Designing a minibinder against Cmr5

The target is the CRISPR type III-B/RAMP module-associated protein Cmr5 from Aquificota.

Target sequence: MHRDEDLMKNPFMTNMKFLEQAKDETEFQRILKILTVPAKSGIYISRYDLKKMGSLLGVDIPIKERKEMLKDLFIYAKQMDQMKQFLDIIIDFINYRISQYTEITENYPKTEKLTSRWIKKAQSLIDFVENMKKEVDIYKNI

Starting binder sequence: RRRRRRDDDDDDDDDDDDDVDNEDDRYENKLIYLLFKALDRGKPLNVLNAMGEMSLKEIVRAARAALSQ

Computed backbone of the complex, before any changes:
């Protein structure tokens, strides 16, 4: 008897499966929403920023809605086995936005209430993306 | 065909509101967007000097007016 349920129960398998099965997966839409809605993530990722992320991966993605551009990047990164690189690019971008908030707070102390709130969201986003990255590492030995 | 200048950033406005169900989140989205738009373009955003004294809605209104010039 062959049983692969322990592989199928892996949260990484679930997250990576949305890229391979690409249909109506609530988790994929949740990931896209978390990354593209500023009130949830604490940061703004523009269409231009997403174009630059594509260039760093070696792809020229078409300009469209930010959520769809991000979807295209996830699909490309999976297809080209560059998911860890892509997630690192996202984390580097979030850290850059946090540094911008820190500088704003230093230069405009009255902003602290808002910027500290947004920094906390961005830090939580990094933790979320780091967990995704750990799951990719588990899978690269398969 | 629509004509655009400094074009890489300005079409991002359309899709950041897609998942906003809440007016407070709408203003927060706008402010975060306007802030980074100004920073990425190197434009001053003088409203930051008064930020602790204004509501979120008032800050967004002021930032929008400043950037539309």
């Amino acid at each position: 008897m062959h049983r692969d349920e322990d592989l199928m129960k892996n949260p990484f398998m679930t997250n990576m499966k949305f890229l391979e099965q690409a249909k109506d997966e609530t988790e994929f839409q949740r990931i896209l929403k978390i990354l593209t809605v500023p009130a949830k993530s604490g940061i703004y990722i523009s269409r231009y920023d997403l174009k630059k992320m594509g260039s760093l991966l070696g792809v020229d993605i078409p300009i469209k809605e930010r959520k769809e551009m991000l979807k295209d990047l996830f699909i490309y990164a999976k297809q080209m086995d560059q998911m860890k690189q892509f997630l690192d690019i996202i984390i580097d971008f979030i850290n850059y936005r946090i540094s911008q908030y820190t500088e704003i707070t230093e230069n405009y102390p009255k902003t602290e209430k808002l910027t500290s709130r947004w920094i906390k969201k961005a830090q939580s986003l990094i933790d979320f993306v780091e967990n995704m990255k750990k799951e990719v590492d588990i899978y690269k030995n398969i | 065909r629509r004509r655009r200048r400094r074009d890489d950033d300005d079409d991002d406005d359309d899709d950041d509101d897609d998942d906003v169900d809440n007016e407070d989140d709408r203003y927060e989205n706008k402010l975060i967007y306007l802030l980074f738009k100004a920073l990425d373009r190197g434009k001053p955003l003088n409203v930051l000097n008064a930020m602790g004294e204004m509501s979120l809605k008032e800050i967004v209104r002021a930032a929008r007016a400043a950037l539309s010039q």

All structures and changes in binding described here are computed predictions, with no laboratory measurement behind them.

The first design mutates the binder's Y to R at position 33, and predicted binding is essentially unchanged. The tyrosine, in helix 2, rests against target Y44, and the arginine does the same, which suggests that this contact does not need an aromatic ring. Binder D16 also gains a salt bridge to target R66. The starting sequence remains the incumbent, the best design so far.

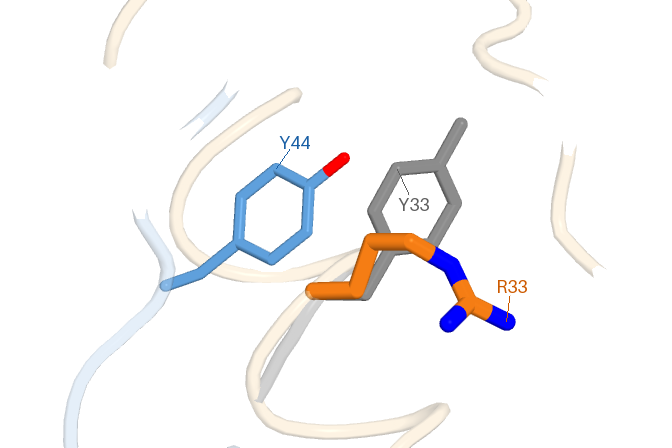
Y to R at position 33 beside target Y44, with the old side chain in gray, the new one in orange and the target in blue. Only one of the repeated predictions is pictured each time, with dashes for its possible hydrogen bonds; the discussion ignores those that don't recur across predictions.

Combining N to Y at position 29 with F to Q at position 36 makes the binder far less likely to bind, by the model. In the incumbent, N29 lies against target P38 and A39 and hydrogen bonds to the A39 backbone, while F36 sits among target Y44, R97, Q100 and Y101. The variant cannot be placed reliably. Tyrosine may crowd the first site and glutamine may fill the second poorly, but the two helix 2 mutations cannot be separated.

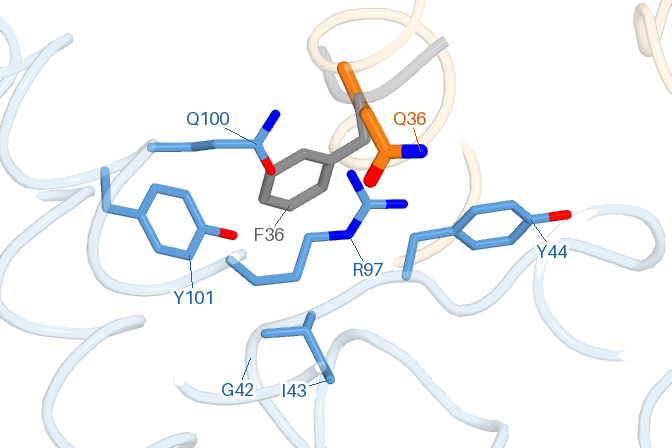
F to Q at position 36, overlaid on the incumbent's pose, with target Y44, R97, Q100 and Y101.

A mutation of N to S at position 29 is predicted to improve binding. Serine keeps the contact with target P38 and the hydrogen bond to the target's A39 backbone, though it no longer packs against A39. Binder D21 gains a salt bridge to target K40. The smaller side chain plausibly supplies the same hydrogen bond with less crowding. This design becomes the incumbent.

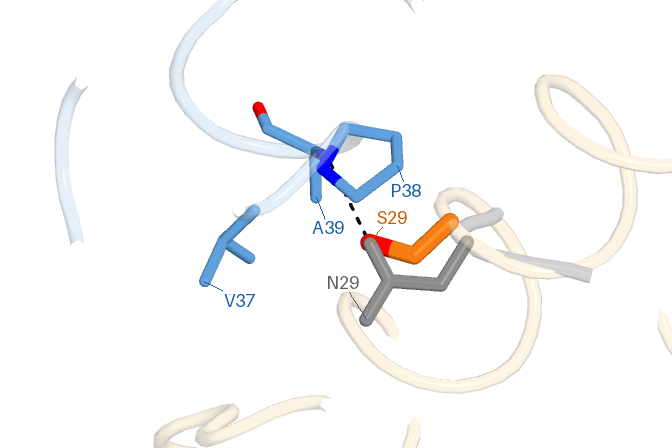
N to S at position 29, next to target V37, P38 and A39.

With F to W at position 36, predicted binding is weaker. Tryptophan still touches target Y44 and R97 and reaches S46, but it gives up Q100 and Y101. Binder L35 picks up contact with target Y101. The larger ring seems to fit this pose less well, and phenylalanine stays.

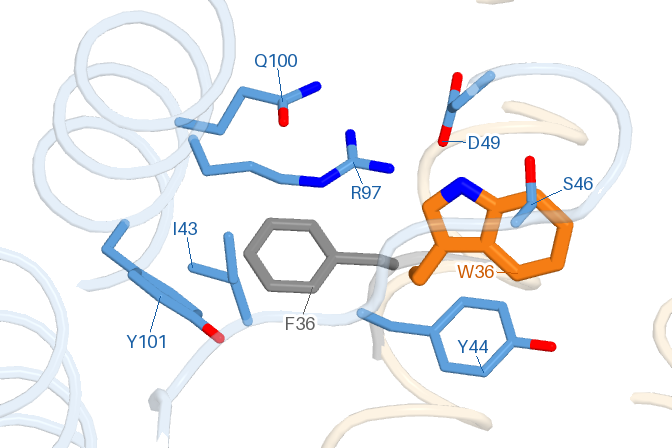
F to W at position 36, among target Y44, S46, R97, Q100 and Y101.

The next design pairs S to D at position 29 with M to I at position 51 and is predicted to destabilize the complex. Aspartate keeps the hydrogen bond and packs against target A39 again, while the salt bridge from binder D21 to target K40 disappears, much as with the original asparagine. Isoleucine, in helix 3, touches target K110, T111 and L114 just as methionine does. The contacts point toward position 29, although the branched shape of isoleucine could also matter. Both mutations are dropped.

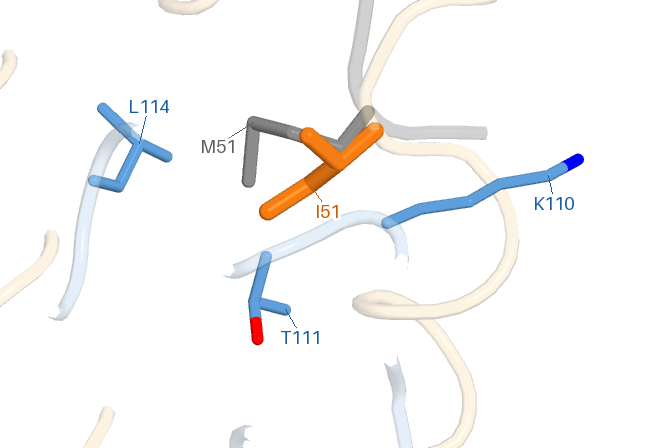
M to I at position 51, with target K110, T111 and L114.

Mutating D to N at position 17 and Y to W at position 33 leaves predicted binding about where it is. Binder D17, in helix 1, lies near the similarly charged target E65. Asparagine removes that pairing and only grazes target T36 and R66. Tryptophan leans on target Y44, as tyrosine and arginine do, so position 33 appears to accept varied large side chains. The incumbent stands.

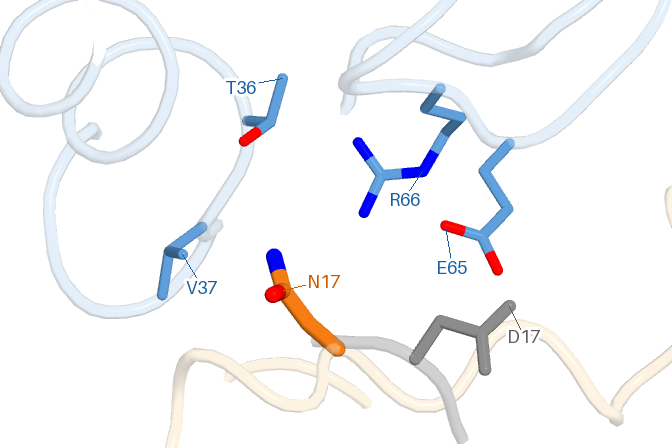
D to N at position 17, near target T36, V37, E65 and R66.

D to S at position 14 together with S to L at position 29 is predicted to impair binding severely. Binder D14, in helix 1, has no consistent partner on the target, whereas S29 hydrogen bonds to the backbone of target A39. No dependable pose emerges for the variant. Leucine is the likelier cause, since it is bulkier and its side chain cannot form that bond, but it is not tested alone. Neither mutation is kept.

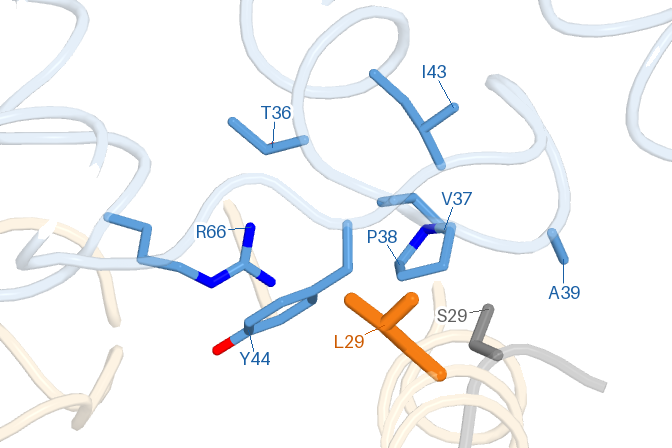
S to L at position 29, overlaid on the incumbent's pose, with target P38, A39 and their neighbors.

After N to Q at position 49, the binder is less likely to bind, by the model. Both amides lie against target Y108 from helix 3, so the local contact does not explain the loss. Farther away, binder D21 loses its salt bridge to target K40 and binder E28 loses contact with target A39, while binder L35 gains target Y101. The incumbent is unchanged.

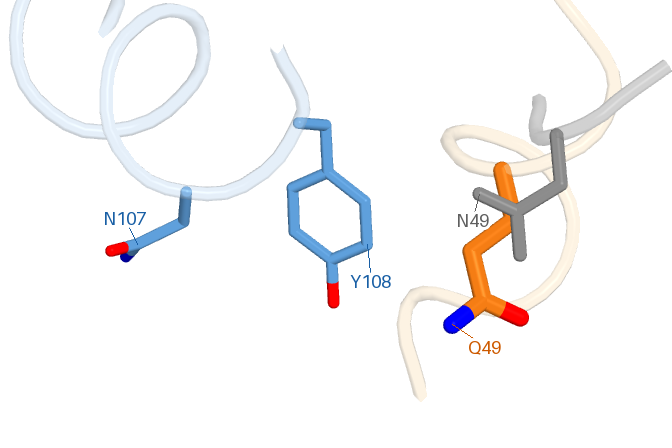
N to Q at position 49, beside target N107 and Y108.

A design with P to A at position 44 and N to Q at position 49 is predicted to stabilize the complex. In the incumbent, P44 in helix 3 brushes target Y108 and N49 rests on it. In the variant the pose shifts, and neither new residue holds a steady target contact. Binder L45 now packs against target Y108 in place of a backbone hydrogen bond to it, binder E28 packs against target R117, and binder I32 reaches target Y44. Contacts from binder L35 to target W118 and from binder L39 to target Q100 are lost.

Since glutamine alone is unfavorable, alanine makes the difference in this background, though it is not tried without glutamine. Removing the rigid proline may let the helices settle differently on the target. Both mutations join S29 in the new incumbent.

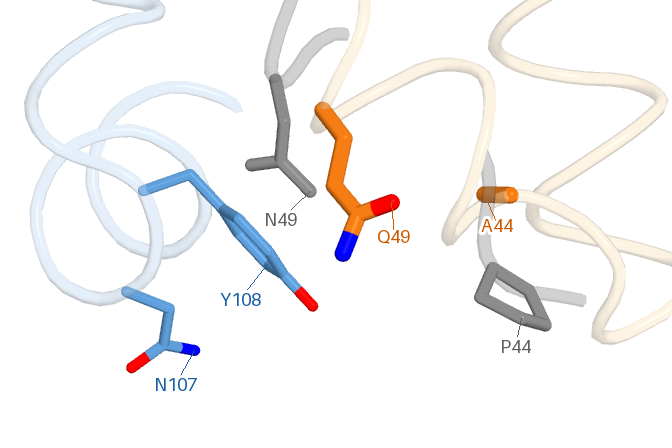
P to A at position 44 and N to Q at position 49, with target N107 and Y108.

Changing D to A at position 11 has no appreciable effect on predicted binding. This loop aspartate only skims target Y44 and R47, and alanine has no lasting contact, so little seems to be at stake. A salt bridge appears between binder E53 and target K110, but the mutation is not carried forward.

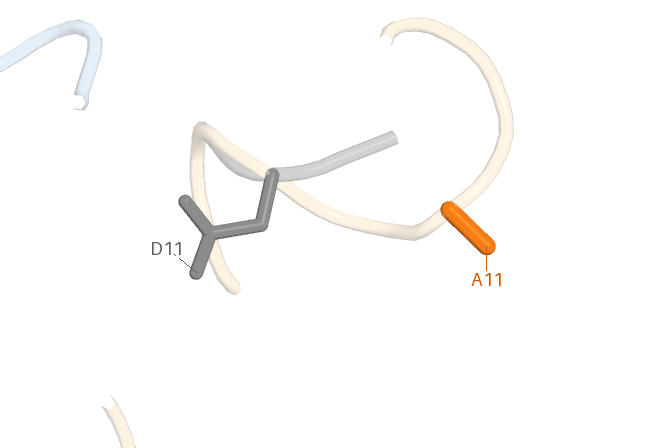
D to A at position 11, with the old binder overlaid on the new pose and no target residue close enough to draw.

Predicted binding is far weaker with D to K at position 8 and L to K at position 48. Binder D8 is a loop residue in marginal contact with target R47, while L48, in helix 3, lies on target I104 and Y108. The variant has no trustworthy pose. Putting a charge on that hydrophobic patch is the more plausible cause, though repulsion between binder K8 and target R47 may contribute. The design is discarded.

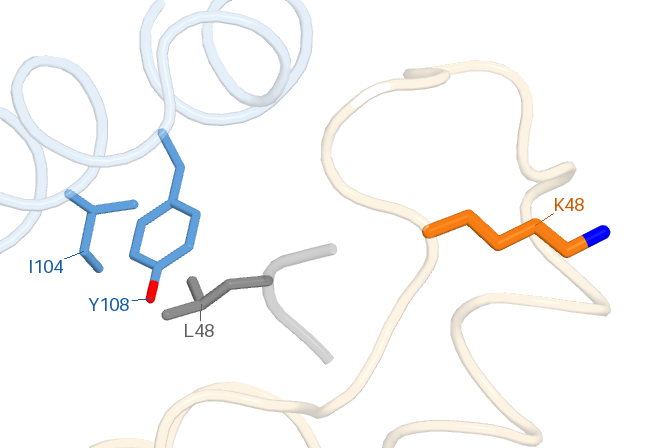
L to K at position 48, overlaid on the incumbent's pose, with target I104 and Y108.

With D to E at position 10 and D to L at position 19, both in loops, the binder is about as likely to bind, by the model. Neither acid at position 10 engages the target steadily. Leucine keeps the aspartate's contact with target K33 and adds V37, but this extra hydrophobic contact brings no evident benefit. The incumbent stays.

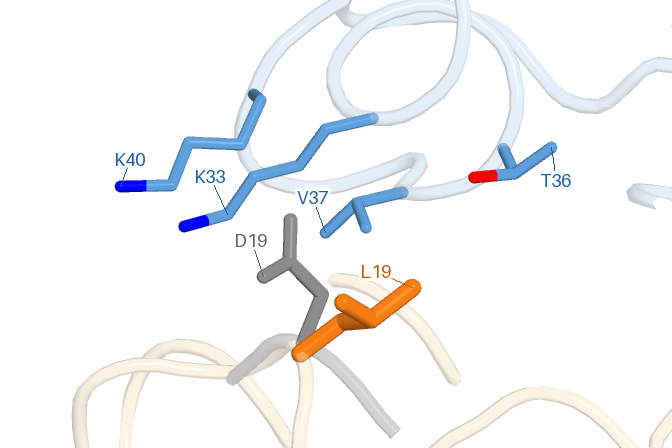
D to L at position 19, near target K33, T36, V37 and K40.

F to W at position 36 combined with G to K at position 42 is predicted to be neutral for binding. The incumbent's F36 now touches target Y44, R97 and Y101. Tryptophan trades Y44 for Q100 and hydrogen bonds to Y101, while loop position 42 has no steady target contact either way. Binder E53 gains a salt bridge to target K110, but binder I32 loses target Y44 and binder L48 loses target I104. Gains and losses may cancel, and the shifted pose may accommodate tryptophan better than the earlier one. Neither mutation is adopted.

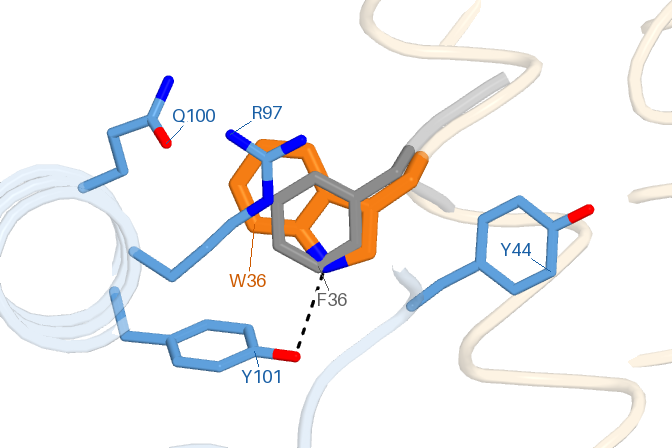
F to W at position 36, with target Y44, R97, Q100 and Y101.

On its own, D to L at position 19 again leaves predicted binding level. Here leucine exchanges the aspartate's contact with target K33 for one with V37. This loop position appears to tolerate either an acid or a hydrophobic residue, and aspartate is retained.

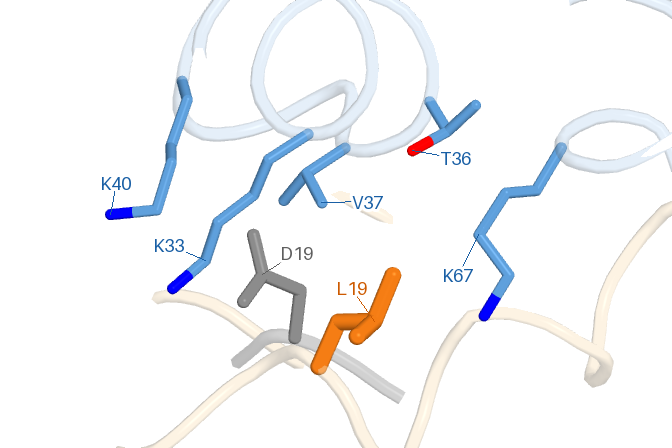
D to L at position 19, with target K33, V37, K40 and K67.

Mutations of D to Y at position 11 and D to R at position 14 make little difference to the predicted stability of the complex. Where the aspartate hardly reaches the target, tyrosine lies against target P38, Y44 and R66. Position 14 still has no regular partner, and binder D10 gains a salt bridge to target R47. The contacts do not explain why these additions fail to help, and the incumbent holds.

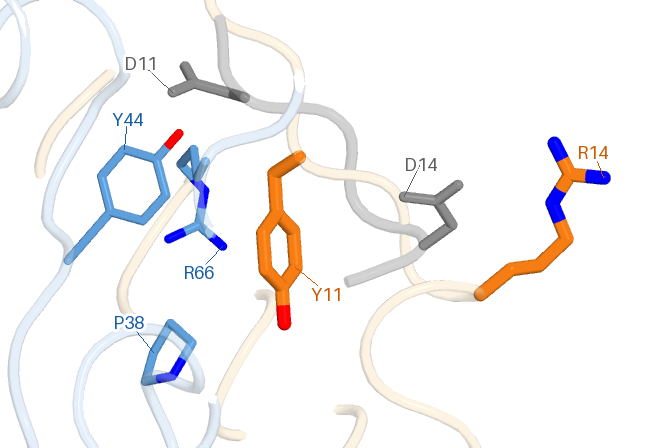
D to Y at position 11 and D to R at position 14, with the old binder overlaid on the new pose, near target P38, Y44 and R66.

Predicted binding is also much the same with D to A at position 16 and F to W at position 36. Alanine, in helix 1, gives up a salt bridge to target R66 and keeps only a glancing contact. Tryptophan again leaves target Y44, sits against R97, Q100 and Y101, and hydrogen bonds to Y101. As before, binder E53 pairs with target K110 and binder L48 loses target I104. The D16 salt bridge looks dispensable, at least alongside tryptophan. The design is not kept.

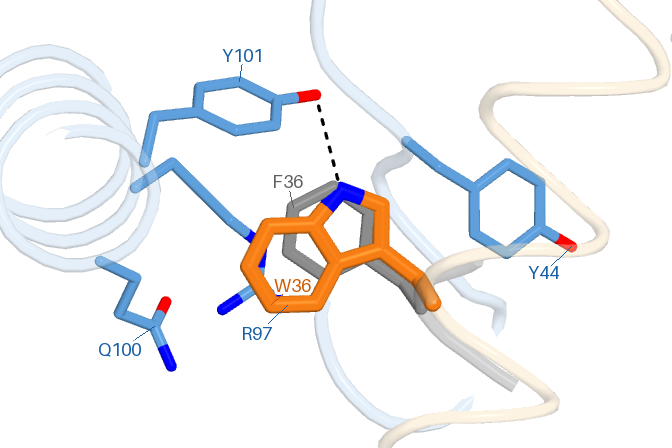
F to W at position 36, beside target Y44, R97, Q100 and Y101.

D to E at position 9 with G to N at position 52 is predicted to destabilize the complex greatly. Either acid at loop position 9 just brushes target R47. Glycine, in helix 3, lightly touches target K110 and T111, whereas asparagine presses on K110 and hydrogen bonds to the T111 backbone. Meanwhile, binder E28 stops packing against target R117 and binder I32 loses target Y44. A side chain at position 52 may push the binder out of its favored seating, although the mutation is not isolated. Both are dropped.

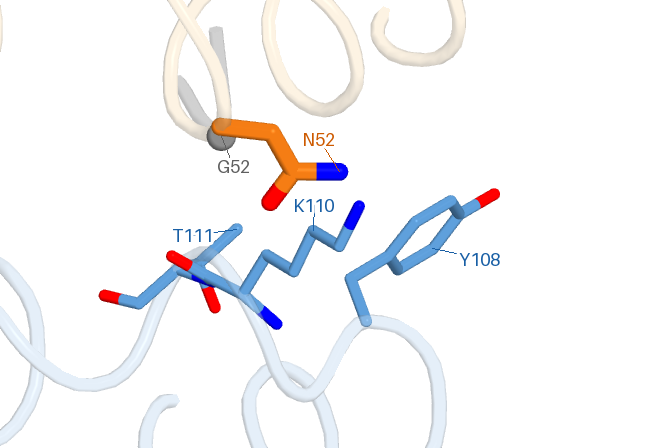
G to N at position 52, with target Y108, K110 and T111.

The best design overall carries N to S at position 29, P to A at position 44 and N to Q at position 49. Its predicted binding is far stronger than that of the starting binder, and its interface is modelled with confidence.

Final binder sequence: RRRRRRDDDDDDDDDDDDDVDNEDDRYESKLIYLLFKALDRGKALNVLQAMGEMSLKEIVRAARAALSQ

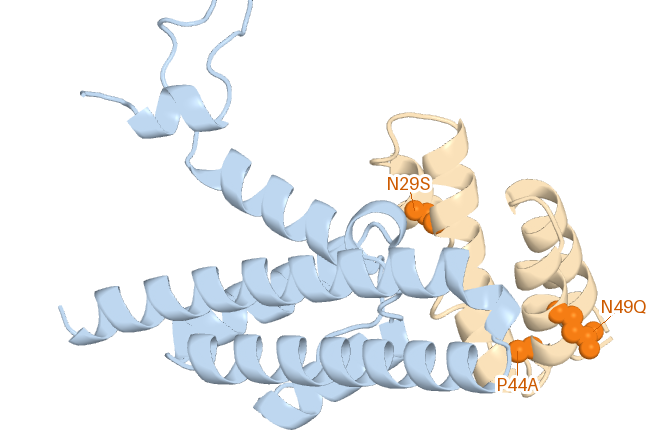
The whole final complex, with the target in pale blue, the binder in pale orange and side chains that differ from the start as orange spheres.

The predictions favor a binder that covers Cmr5 with hydrophobic side chains from helices 2 and 3. Binder L31 and I32 meet target W118, with I32 also spanning target P38, G42, I43 and Y44. Binder L45 and L48 cover target Y108, L48 adds I104, and binder M51 lies on target T111, L114 and W118. Acids complement the surrounding basic residues: binder E28 pairs with target R117 and K121, binder D21 and D25 with target K40, and binder D16 with target R66. Most of these positions are never mutated, so their roles are inferred from the modelled structure.

Among the binder positions tested, the predictions favor a small hydrogen-bonding serine at 29, an aromatic ring at 36, where tryptophan offers no gain over phenylalanine, and alanine at 44 together with glutamine at 49. Position 33 accepts several large side chains. They disfavor glutamine at 49 while proline remains at 44 and, on the evidence of paired mutations only, bulk at 29, a charge at 48 and asparagine in place of glycine at 52. Extra contacts from the acidic stretch at positions 10 to 19 bring no predicted improvement.